The DUF2622 domain-containing protein from Xenorhabdus posed a problem of mixed chemistry. At the site addressed here, its strands and loops placed charged side chains among aromatic and aliphatic ones, so an antibody had to cover greasy surface while leaving polar groups with partners or water. All structures and binding outcomes below were computed, and none was measured.

Target sequence: MASYLIRVELYGTGSDGYEKLHKRMTANQFSQSIRFPNGKWHRLPSGTYIGSSSMESIELAEKIRSMATPFSNKDPSIFVCTYSNWSASLYPEKQHTESGSGE

Starting antibody Fv: VH: QVQLVQSGAEVKKPGASVKVSCKASGYFEDNTFIVWVRQAPGQGLEWMGDLYMQEGSAFYSENFKGRVTMTRDTSTSTVYMELSSLRSEDTAVYYCARLGVSPKMVGHWGQGTLVTVSS VL: DIQMTQSPSSLSASVGDRVTITCQASQDIEDFLSWYQQKPGKAPKLLIYYGDLAADGVPSRFSGSGSGQDYTLTISSLQPEDFATYYCLQLGEGDETFGQGTKLEIK

Predicted complex (target, then binder):
């Protein structure tokens, strides 16, 4: 079991392809967001996911490729690595902010 | 895969403190939080705060800020919640739970620890 | 803080009934909502996460729906083991807020 960072690039698709990929990845327990130490959720860059798996990285990459291929006009680019110590500059998860509540 | 085992029931007097332990076993992803939630008899669930497992930093509900402290011992994979200045309304079952990012959910719960505050 | 309004607070129903329970958030929580079942003396058990995804081992009669601020838990055909208290939980911004709970009792 390890923590993985997964980057997927789809080709020849608009936002519709990435939206379908996101639903598929979420259903397989991968996340497009990360929680900062203060508890606030932030959105990872487009096509970037994190998750845990007992699969080896090569096996996981093949699984992700299978999941992403239907949404890409040519073979998608897949990169999988383990992560442990991370830092980020990211936008917060998209939230409705019109009230200005100061949560 | 993840298991959370809490310390046993406690009886305390008003004004005392209680420290409940939560021993984690199994895999923890690097972006894991331990959540503390309590439930008074016949009442709903009340969030107390979170501990970020990898760094030991914590943040608390405003209702408990100033009275609650959450800490960890990485050598034993144990998280602690200490509640001070106890009152009778602090009588509750205290739960620890795992909040992960993948998926974003609170899925694994400890068995609960009954803390009774009585004169 | 995000407020969660859960309704009804209690409900009586018979085995085989279709039951719905609702949660309304004070702001958009982007489907970061979970549903829990709790039986007396036990820790809560996760049923639904991300608004509509079933947790492992959860019977298909349990389903979640909704988006934004309004979420619903549905039990399509109530079974004897489903009499319990149900809670929603939001996981939006920096805090965790539970609904008040719905006690589901046998009629």
């Amino acid at each position: 079991m390890a923590s993985y960072l997964i980057r997927v690039e789809l080709y020849g698709t608009g936002s519709d392809g990435y939206e379908k990929l996101h639903k598929r990845m979420t259903a397989n327990q991968f996340s497009q967001s990360i929680r900062f130490p203060n508890g606030k959720w932030h959105r990872l860059p487009s096509g970037t996911y994190i998750g845990s798996s007992s699969m080896e990285s090569i096996e996981l990459a093949e699984k992700i490729r299978s999941m992403a291929t239907p949404f890409s006009n040519k073979d998608p680019s897949i990169f999988v690595c383990t992560y442990s110590n991370w830092s980020a500059s990211l936008y917060p998860e998209k939230q409705h902010t019109e009230s200005g509540s100061g949560e | 895969q993840v298991q959370l085992v809490q310390s046993g029931a406690e009886v305390k007097k008003p004004g005392a403190s209680v420290k409940v332990s939560c021993k984690a076993s199994g895999y923890f992803e690097d972006n894991t939080f331990i959540v503390w939630v309590r439930q008074a008899p016949g009442q709903g669930l009340e969030w107390m705060g979170d501990l970020y497992m990898q760094e030991g930093s914590a943040f608390y509900s405003e209702n408990f800020k100033g009275r609650v402290t959450m800490t960890r011992d990485t050598s034993t994979s144990t998280v602690y919640m200490e509640l001070s200045s106890l009152r009778s309304e602090d009588t509750a079952v205290y739960y620890c739970a795992r909040l992960g990012v993948s998926p974003k959910m609170v899925g694994h719960w400890g068995q609960g620890t009954l803390v009774t505050v009585s004169s | 803080d995000i407020q969660m309004t859960q309704s009804p607070s209690s409900l009586s129903a018979s085995v085989g009934d279709r039951v719905t329970i609702t949660c309304q958030a004070s702001q958009d929580i982007e489907d970061f909502l979970s549903w829990y079942q709790q039986k007396p003396g036990k820790a809560p058990k996760l049923l639904i996460y991300y608004g509509d995804l079933a947790a492992d081992g959860v019977p298909s009669r349990f389903s979640g729906s909704g988006s934004g601020q309004d979420y619903t838990l549905t039990i399509s055909s109530l079974q004897p083991e489903d009499f319990a208290t149900y809670y929603c939980l939001q996981l939006g911004e920096g805090d965790e807020t539970f609904g008040q709970g719905t006690k589901l009792e046998i009629k």

HC and LC denote the binder's heavy and light chains, each numbered sequentially rather than by an antibody scheme. Every design was built on the parent, the best design so far, and compared with it.

The first design carried HC p.Phe33Ile, and the bottom line was far poorer predicted binding. In the parent, this CDR-H1 ring lay against target Arg35 and Pro37; with isoleucine, no reliable complex emerged. A flat aromatic face can cover both a proline ring and an arginine side chain, which a branched aliphatic group presumably did less well.

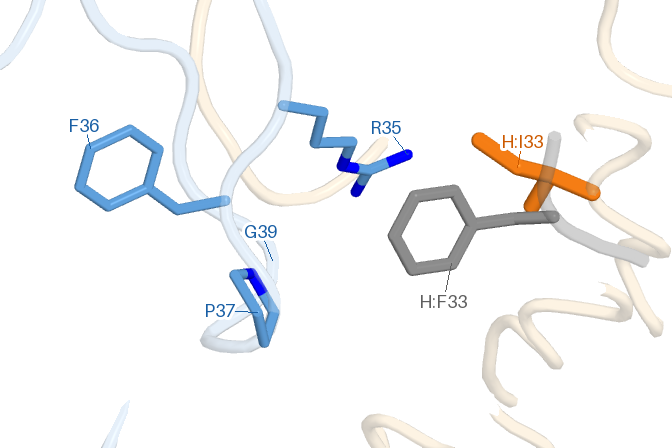
HC p.Phe33Ile beside target Arg35 and Pro37, with the old side chain gray, the new one orange and target residues blue. Throughout, dashed lines are the polar contacts of just the one model drawn; only those that persist from model to model count as bonds in the text.

For HC p.Val101Ala, in CDR-H3, the computed verdict was improved binding. Valine had packed against target Trp41 and Ile50 and made a backbone hydrogen bond to Ser31, whereas alanine only grazed target Ile50, Ser52 and Tyr83. LC Phe32 gained contact with target Trp41, but HC Leu99 lost it, and HC Asn31 lost contacts too. These changes did not readily explain the gain, though a smaller residue may have eased crowding. This design became the parent.

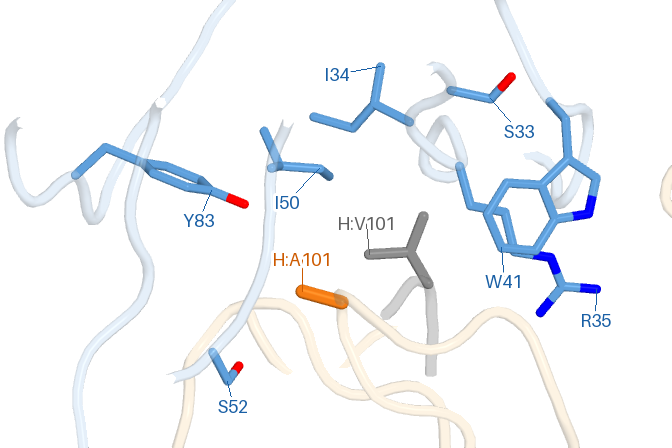
HC p.Val101Ala near target Trp41, Ile50, Ser52 and Tyr83.

Combining HC p.Tyr52Leu, HC p.Leu99Glu and LC p.Leu91Val gave a binder predicted to be far looser than the parent, with no credible pose. HC Tyr52 had covered target Pro37 and hydrogen-bonded to Trp86, HC Leu99 had leaned on target Arg35, and LC Leu91 had met target Trp41 through both packing and a backbone hydrogen bond. Losing a ring, introducing a charge or shortening a side chain could each have been responsible.

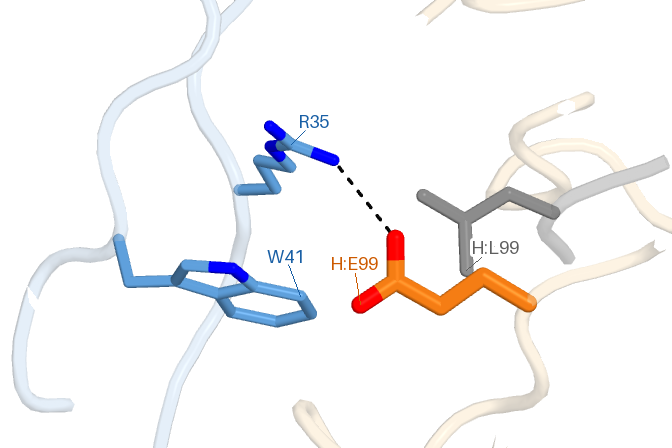
HC p.Leu99Glu with target Arg35 and Trp41.

With HC p.Phe33Ser and LC p.Glu30Asp, modelled target engagement was reduced. Serine replaced the ring's packing with a hydrogen bond to target Arg35. LC Glu30 had rested on target Lys94, close to the like charge of target Glu93, while aspartate formed a salt bridge with target Arg43. The pose shifted, however, and HC Leu99 left target Arg35. The new polar bonds apparently did not repay the lost packing.

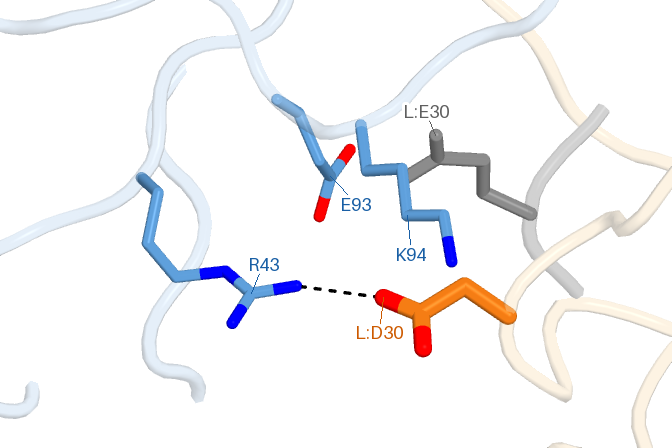
LC p.Glu30Asp among target Arg43, Glu93 and Lys94.

The bottom line on HC p.Phe33Met with LC p.Asp56Leu was much poorer predicted binding, and the complex could not be placed with confidence. LC Asp56 had only brushed target Gln29, so suspicion fell on the HC mutation. Methionine is hydrophobic but flexible, and probably a poor substitute for a rigid ring over target Arg35 and Pro37.

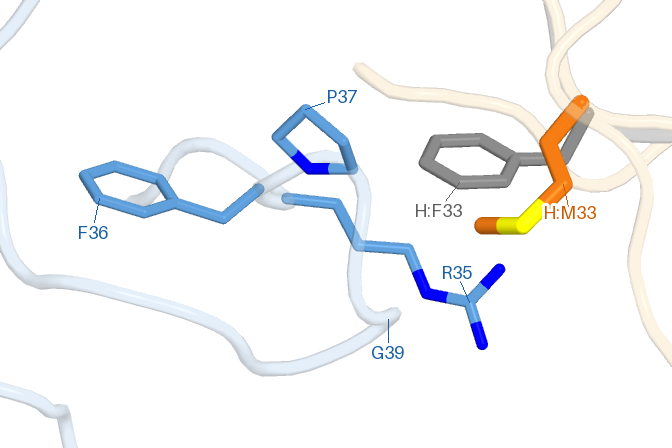
HC p.Phe33Met, laid onto the parent's pose, beside target Arg35 and Pro37.

For HC p.Ser57Asn with LC p.Gly92Asp, the computed verdict was steady. Both positions had been marginal, near target Pro37 and Trp41 respectively. Asparagine now hydrogen-bonded to the Pro37 backbone, and aspartate formed a salt bridge with target Lys94. Such bonds can earn little, because polar groups must give up water to make them. The parent was retained.

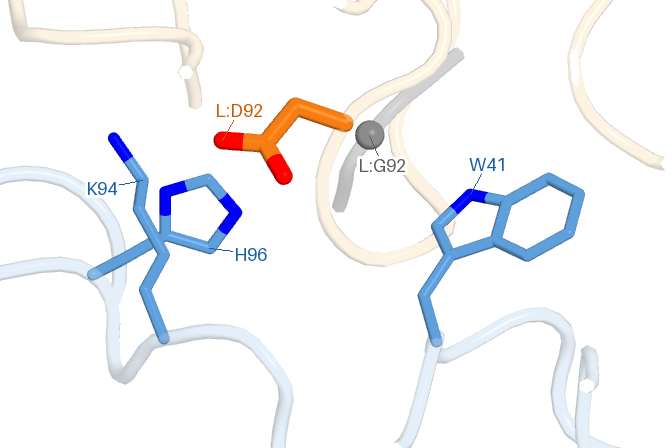
LC p.Gly92Asp near target Trp41, Lys94 and His96.

A design with HC p.Tyr27Leu, HC p.Glu55Gly and HC p.Ala101Pro was expected to bind on par with the parent. The first two mutations gave up packing on target Met1 and Pro37, respectively, while proline lightly touched the same patch as alanine, plus target Ser31 and Ser33. The lost contacts therefore seemed dispensable, unless the mutations offset one another. None was carried forward.

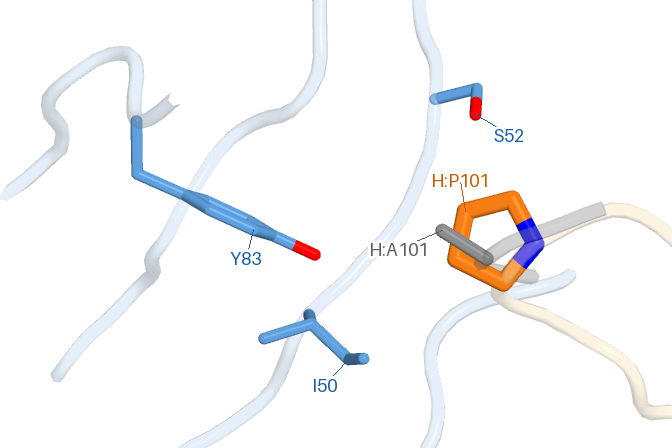
HC p.Ala101Pro facing target Ile50, Ser52 and Tyr83.

Together, HC p.Tyr27Lys, HC p.Phe59Ala and LC p.Asp28Gly reduced predicted engagement. Lysine lost the tyrosine's contact with target Met1, and glycine just reached target His96 from a previously idle position. Alanine kept only a trace of the phenylalanine's packing on target Asn38 and Gly39. Since the Met1 contact had just seemed expendable, uncovering this turn was a plausible cause, though it was not isolated.

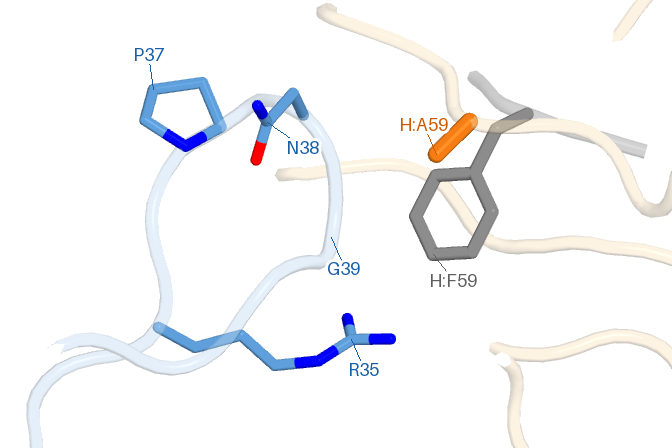
HC p.Phe59Ala beside target Pro37, Asn38 and Gly39.

For LC p.Glu96Tyr alone, the bottom line was far poorer predicted binding. This CDR-L3 glutamate had formed a salt bridge with target Arg35, and without it no dependable pose was found. Arg35 was hemmed in by binder side chains and probably needed the countercharge, which a bulky, neutral tyrosine could not supply.

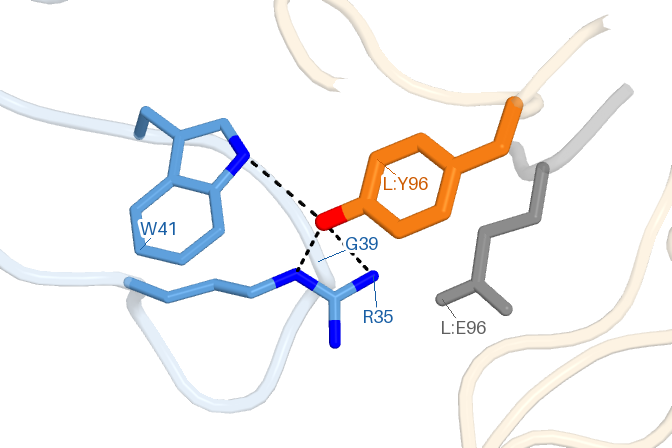
LC p.Glu96Tyr with target Arg35, Gly39 and Trp41.

The modelled verdict on LC p.Glu93Met was unchanged binding. The glutamate had made only glancing contact with target Lys40 in the parent. Methionine packed on target His96 instead, while HC Ser102 lost its hydrogen bond to the target Gln29 backbone. This acid evidently mattered much less than LC Glu96, and the parent stayed.

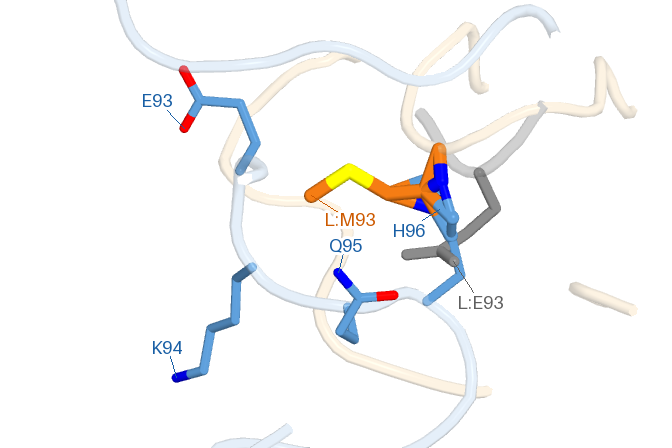
LC p.Glu93Met near target Glu93, Lys94 and His96.

HC p.Pro103Met with HC p.Lys104Arg gave a binder predicted to be tighter than the parent. Proline had made no lasting contact, whereas methionine packed on target Gln29 and Ser31. Lysine had skimmed target Ser31, Ser33 and Trp41, whereas arginine lay against Trp41 and formed a salt bridge with target Glu93. Its flat, charged guanidinium group is well suited to an indole with an acid nearby. Although LC Phe32 lost contact with target Trp41, the pair prevailed and entered the parent, with the credit undivided.

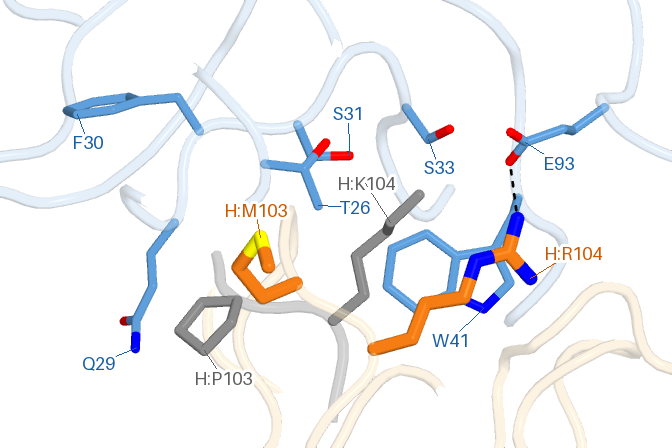
HC p.Lys104Arg and HC p.Pro103Met with target Gln29, Ser31, Trp41 and Glu93.

Under HC p.Leu99Val, LC p.Asp95Gly and LC p.Glu96Arg, computed engagement fell sharply, leaving no trustworthy pose. LC Asp95 had lacked a stable partner, but HC Leu99 had packed on target Arg35 and LC Glu96 had paired with its charge. Setting arginine against arginine was the likeliest fault, consistent with the earlier tyrosine result, though the other mutations may have contributed.

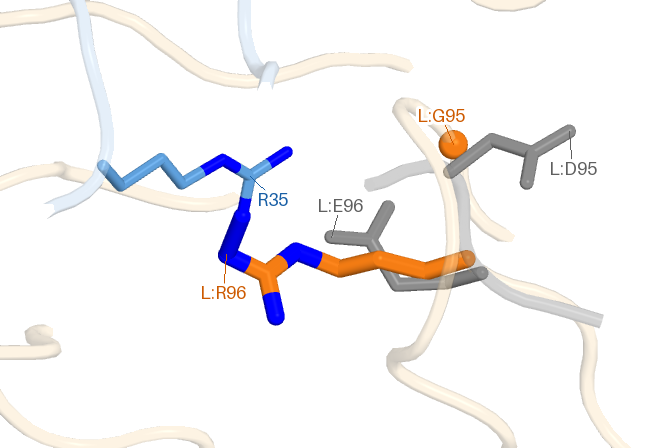
LC p.Glu96Arg and LC p.Asp95Gly near target Arg35.

The bottom line on HC p.Tyr27Met with HC p.Phe33Glu was much poorer predicted binding. Methionine lost the contact with target Met1, and glutamate exchanged packing on target Arg35 and Pro37 for a salt bridge to Arg35. That arginine had begun with acidic partners in HC Asp50 and LC Glu96, so another probably offered less than the ring had. Branched, small polar, flexible and acidic replacements for HC Phe33 had now all appeared in weaker-ranking designs.

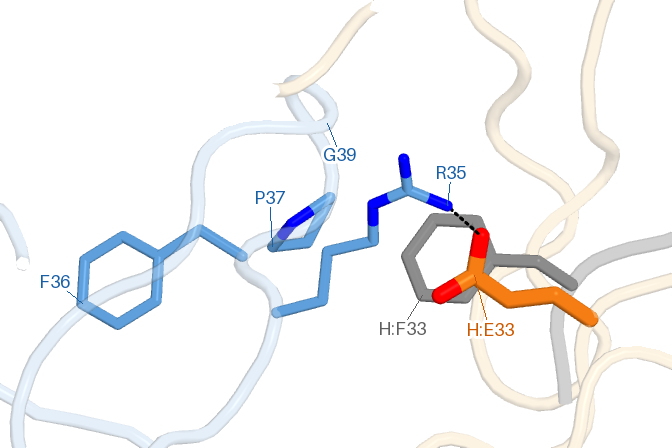
HC p.Phe33Glu beside target Arg35 and Pro37.

For HC p.Asp30Pro with LC p.Gly94Ser, the computed verdict was improved binding. Aspartate had hardly reached target Ser84, while proline nestled against target Ser3, Tyr83 and Ser84. Serine kept the glycine's backbone hydrogen bond to target Arg35 and added packing on Gly39 and Lys40. HC Asn31 also regained its hold on target Arg35, and HC Ala101 met target Trp41. Both substitutions restrict backbone freedom, so either may have steadied its loop. Both joined the parent.

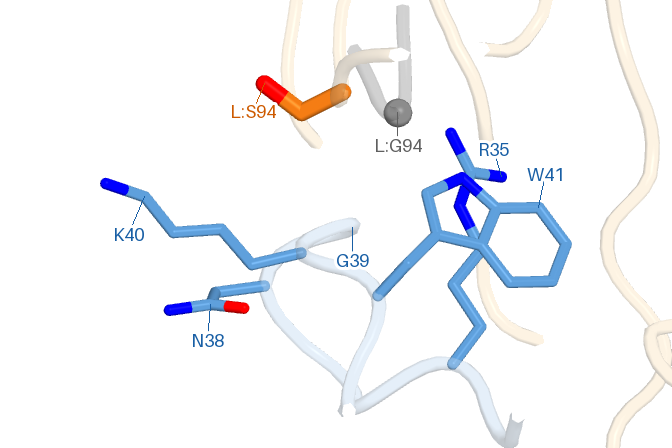
LC p.Gly94Ser near target Arg35, Gly39 and Lys40.

LC p.Leu53Asn yielded a binder predicted to match the parent. Leucine had packed on Thr26 in a target helix, and asparagine only skirted Thr26 and Ala27. Hydrogen bonds appeared from HC Glu29 to target Ser52 and from the HC Ser102 backbone to target Ser31, perhaps compensating. This edge seemed tolerant, and leucine was kept.

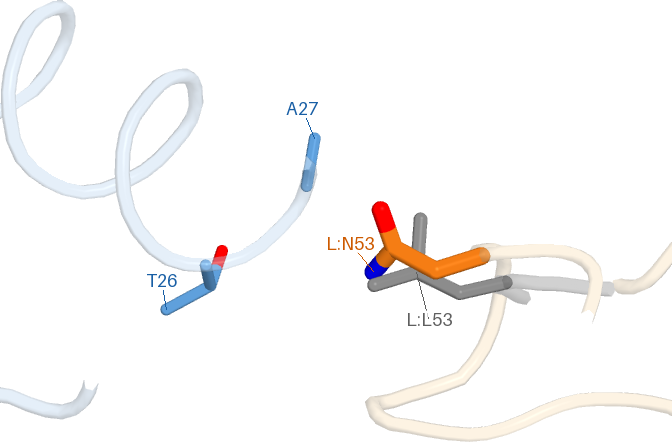
LC p.Leu53Asn beside target Thr26 and Ala27.

With HC p.Met105Ala, LC p.Gly92Ala and LC p.Glu93Ser, modelled engagement improved. HC position 105 had no persistent target contact before or after. LC Ala92 came lightly against target Trp41 and Glu93, and LC Ser93, like the glutamate before it, only grazed target Arg35 and Trp41. Elsewhere, LC Leu91 regained its backbone hydrogen bond to target Trp41, and LC Leu53 reached target Ala27. Direct contacts explained little, suggesting a better seating of the loops. All three mutations were kept.

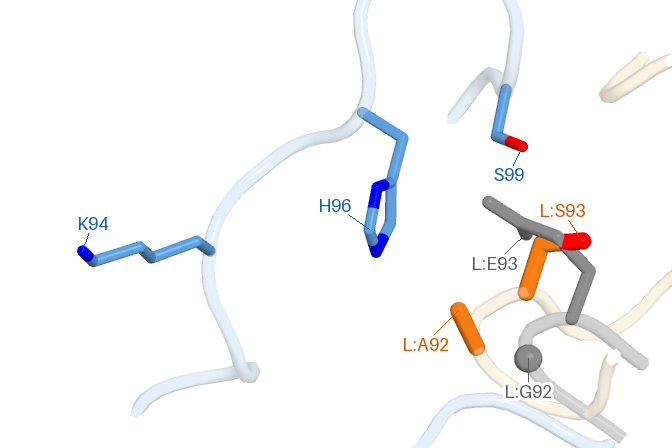
LC p.Glu93Ser and LC p.Gly92Ala with target Lys94, His96 and Ser99.

That design was the best overall, with a confidently modelled interface and predicted binding far better than at the start. It carried HC p.Asp30Pro, p.Val101Ala, p.Pro103Met, p.Lys104Arg and p.Met105Ala, together with LC p.Gly92Ala, p.Glu93Ser and p.Gly94Ser.

Final sequence: VH: QVQLVQSGAEVKKPGASVKVSCKASGYFEPNTFIVWVRQAPGQGLEWMGDLYMQEGSAFYSENFKGRVTMTRDTSTSTVYMELSSLRSEDTAVYYCARLGASMRAVGHWGQGTLVTVSS VL: DIQMTQSPSSLSASVGDRVTITCQASQDIEDFLSWYQQKPGKAPKLLIYYGDLAADGVPSRFSGSGSGQDYTLTISSLQPEDFATYYCLQLASSDETFGQGTKLEIK

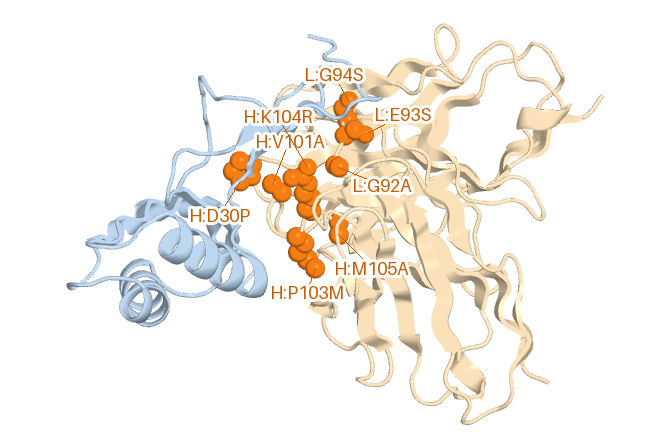
The final complex, with the target pale blue, the binder pale orange and side chains that differ from the start as orange spheres.

The predictions favored a binder organized around target Arg35, Pro37 and Trp41. Arg35 was best served by acids at LC 96 and HC 50, although only the former was varied, and by a phenylalanine at HC 33 that also covered Pro37. Aromatic residues at HC 52 and 59 appeared worth keeping over target Pro37 to Gly39, on the weaker evidence of combined mutations. Around Trp41, the favored designs had leucines at HC 99 and LC 91, a compact residue at HC 101, and an arginine at HC 104 that also reached target Glu93. Methionine at HC 103, proline at HC 30 and small residues at HC 105 and LC 92 to 94 accompanied further gains. The predictions argued against neutralizing or reversing the charge at LC 96 and against trading aromatic packing for polar bonds, and they offered little reward for extra contacts at the rim alone.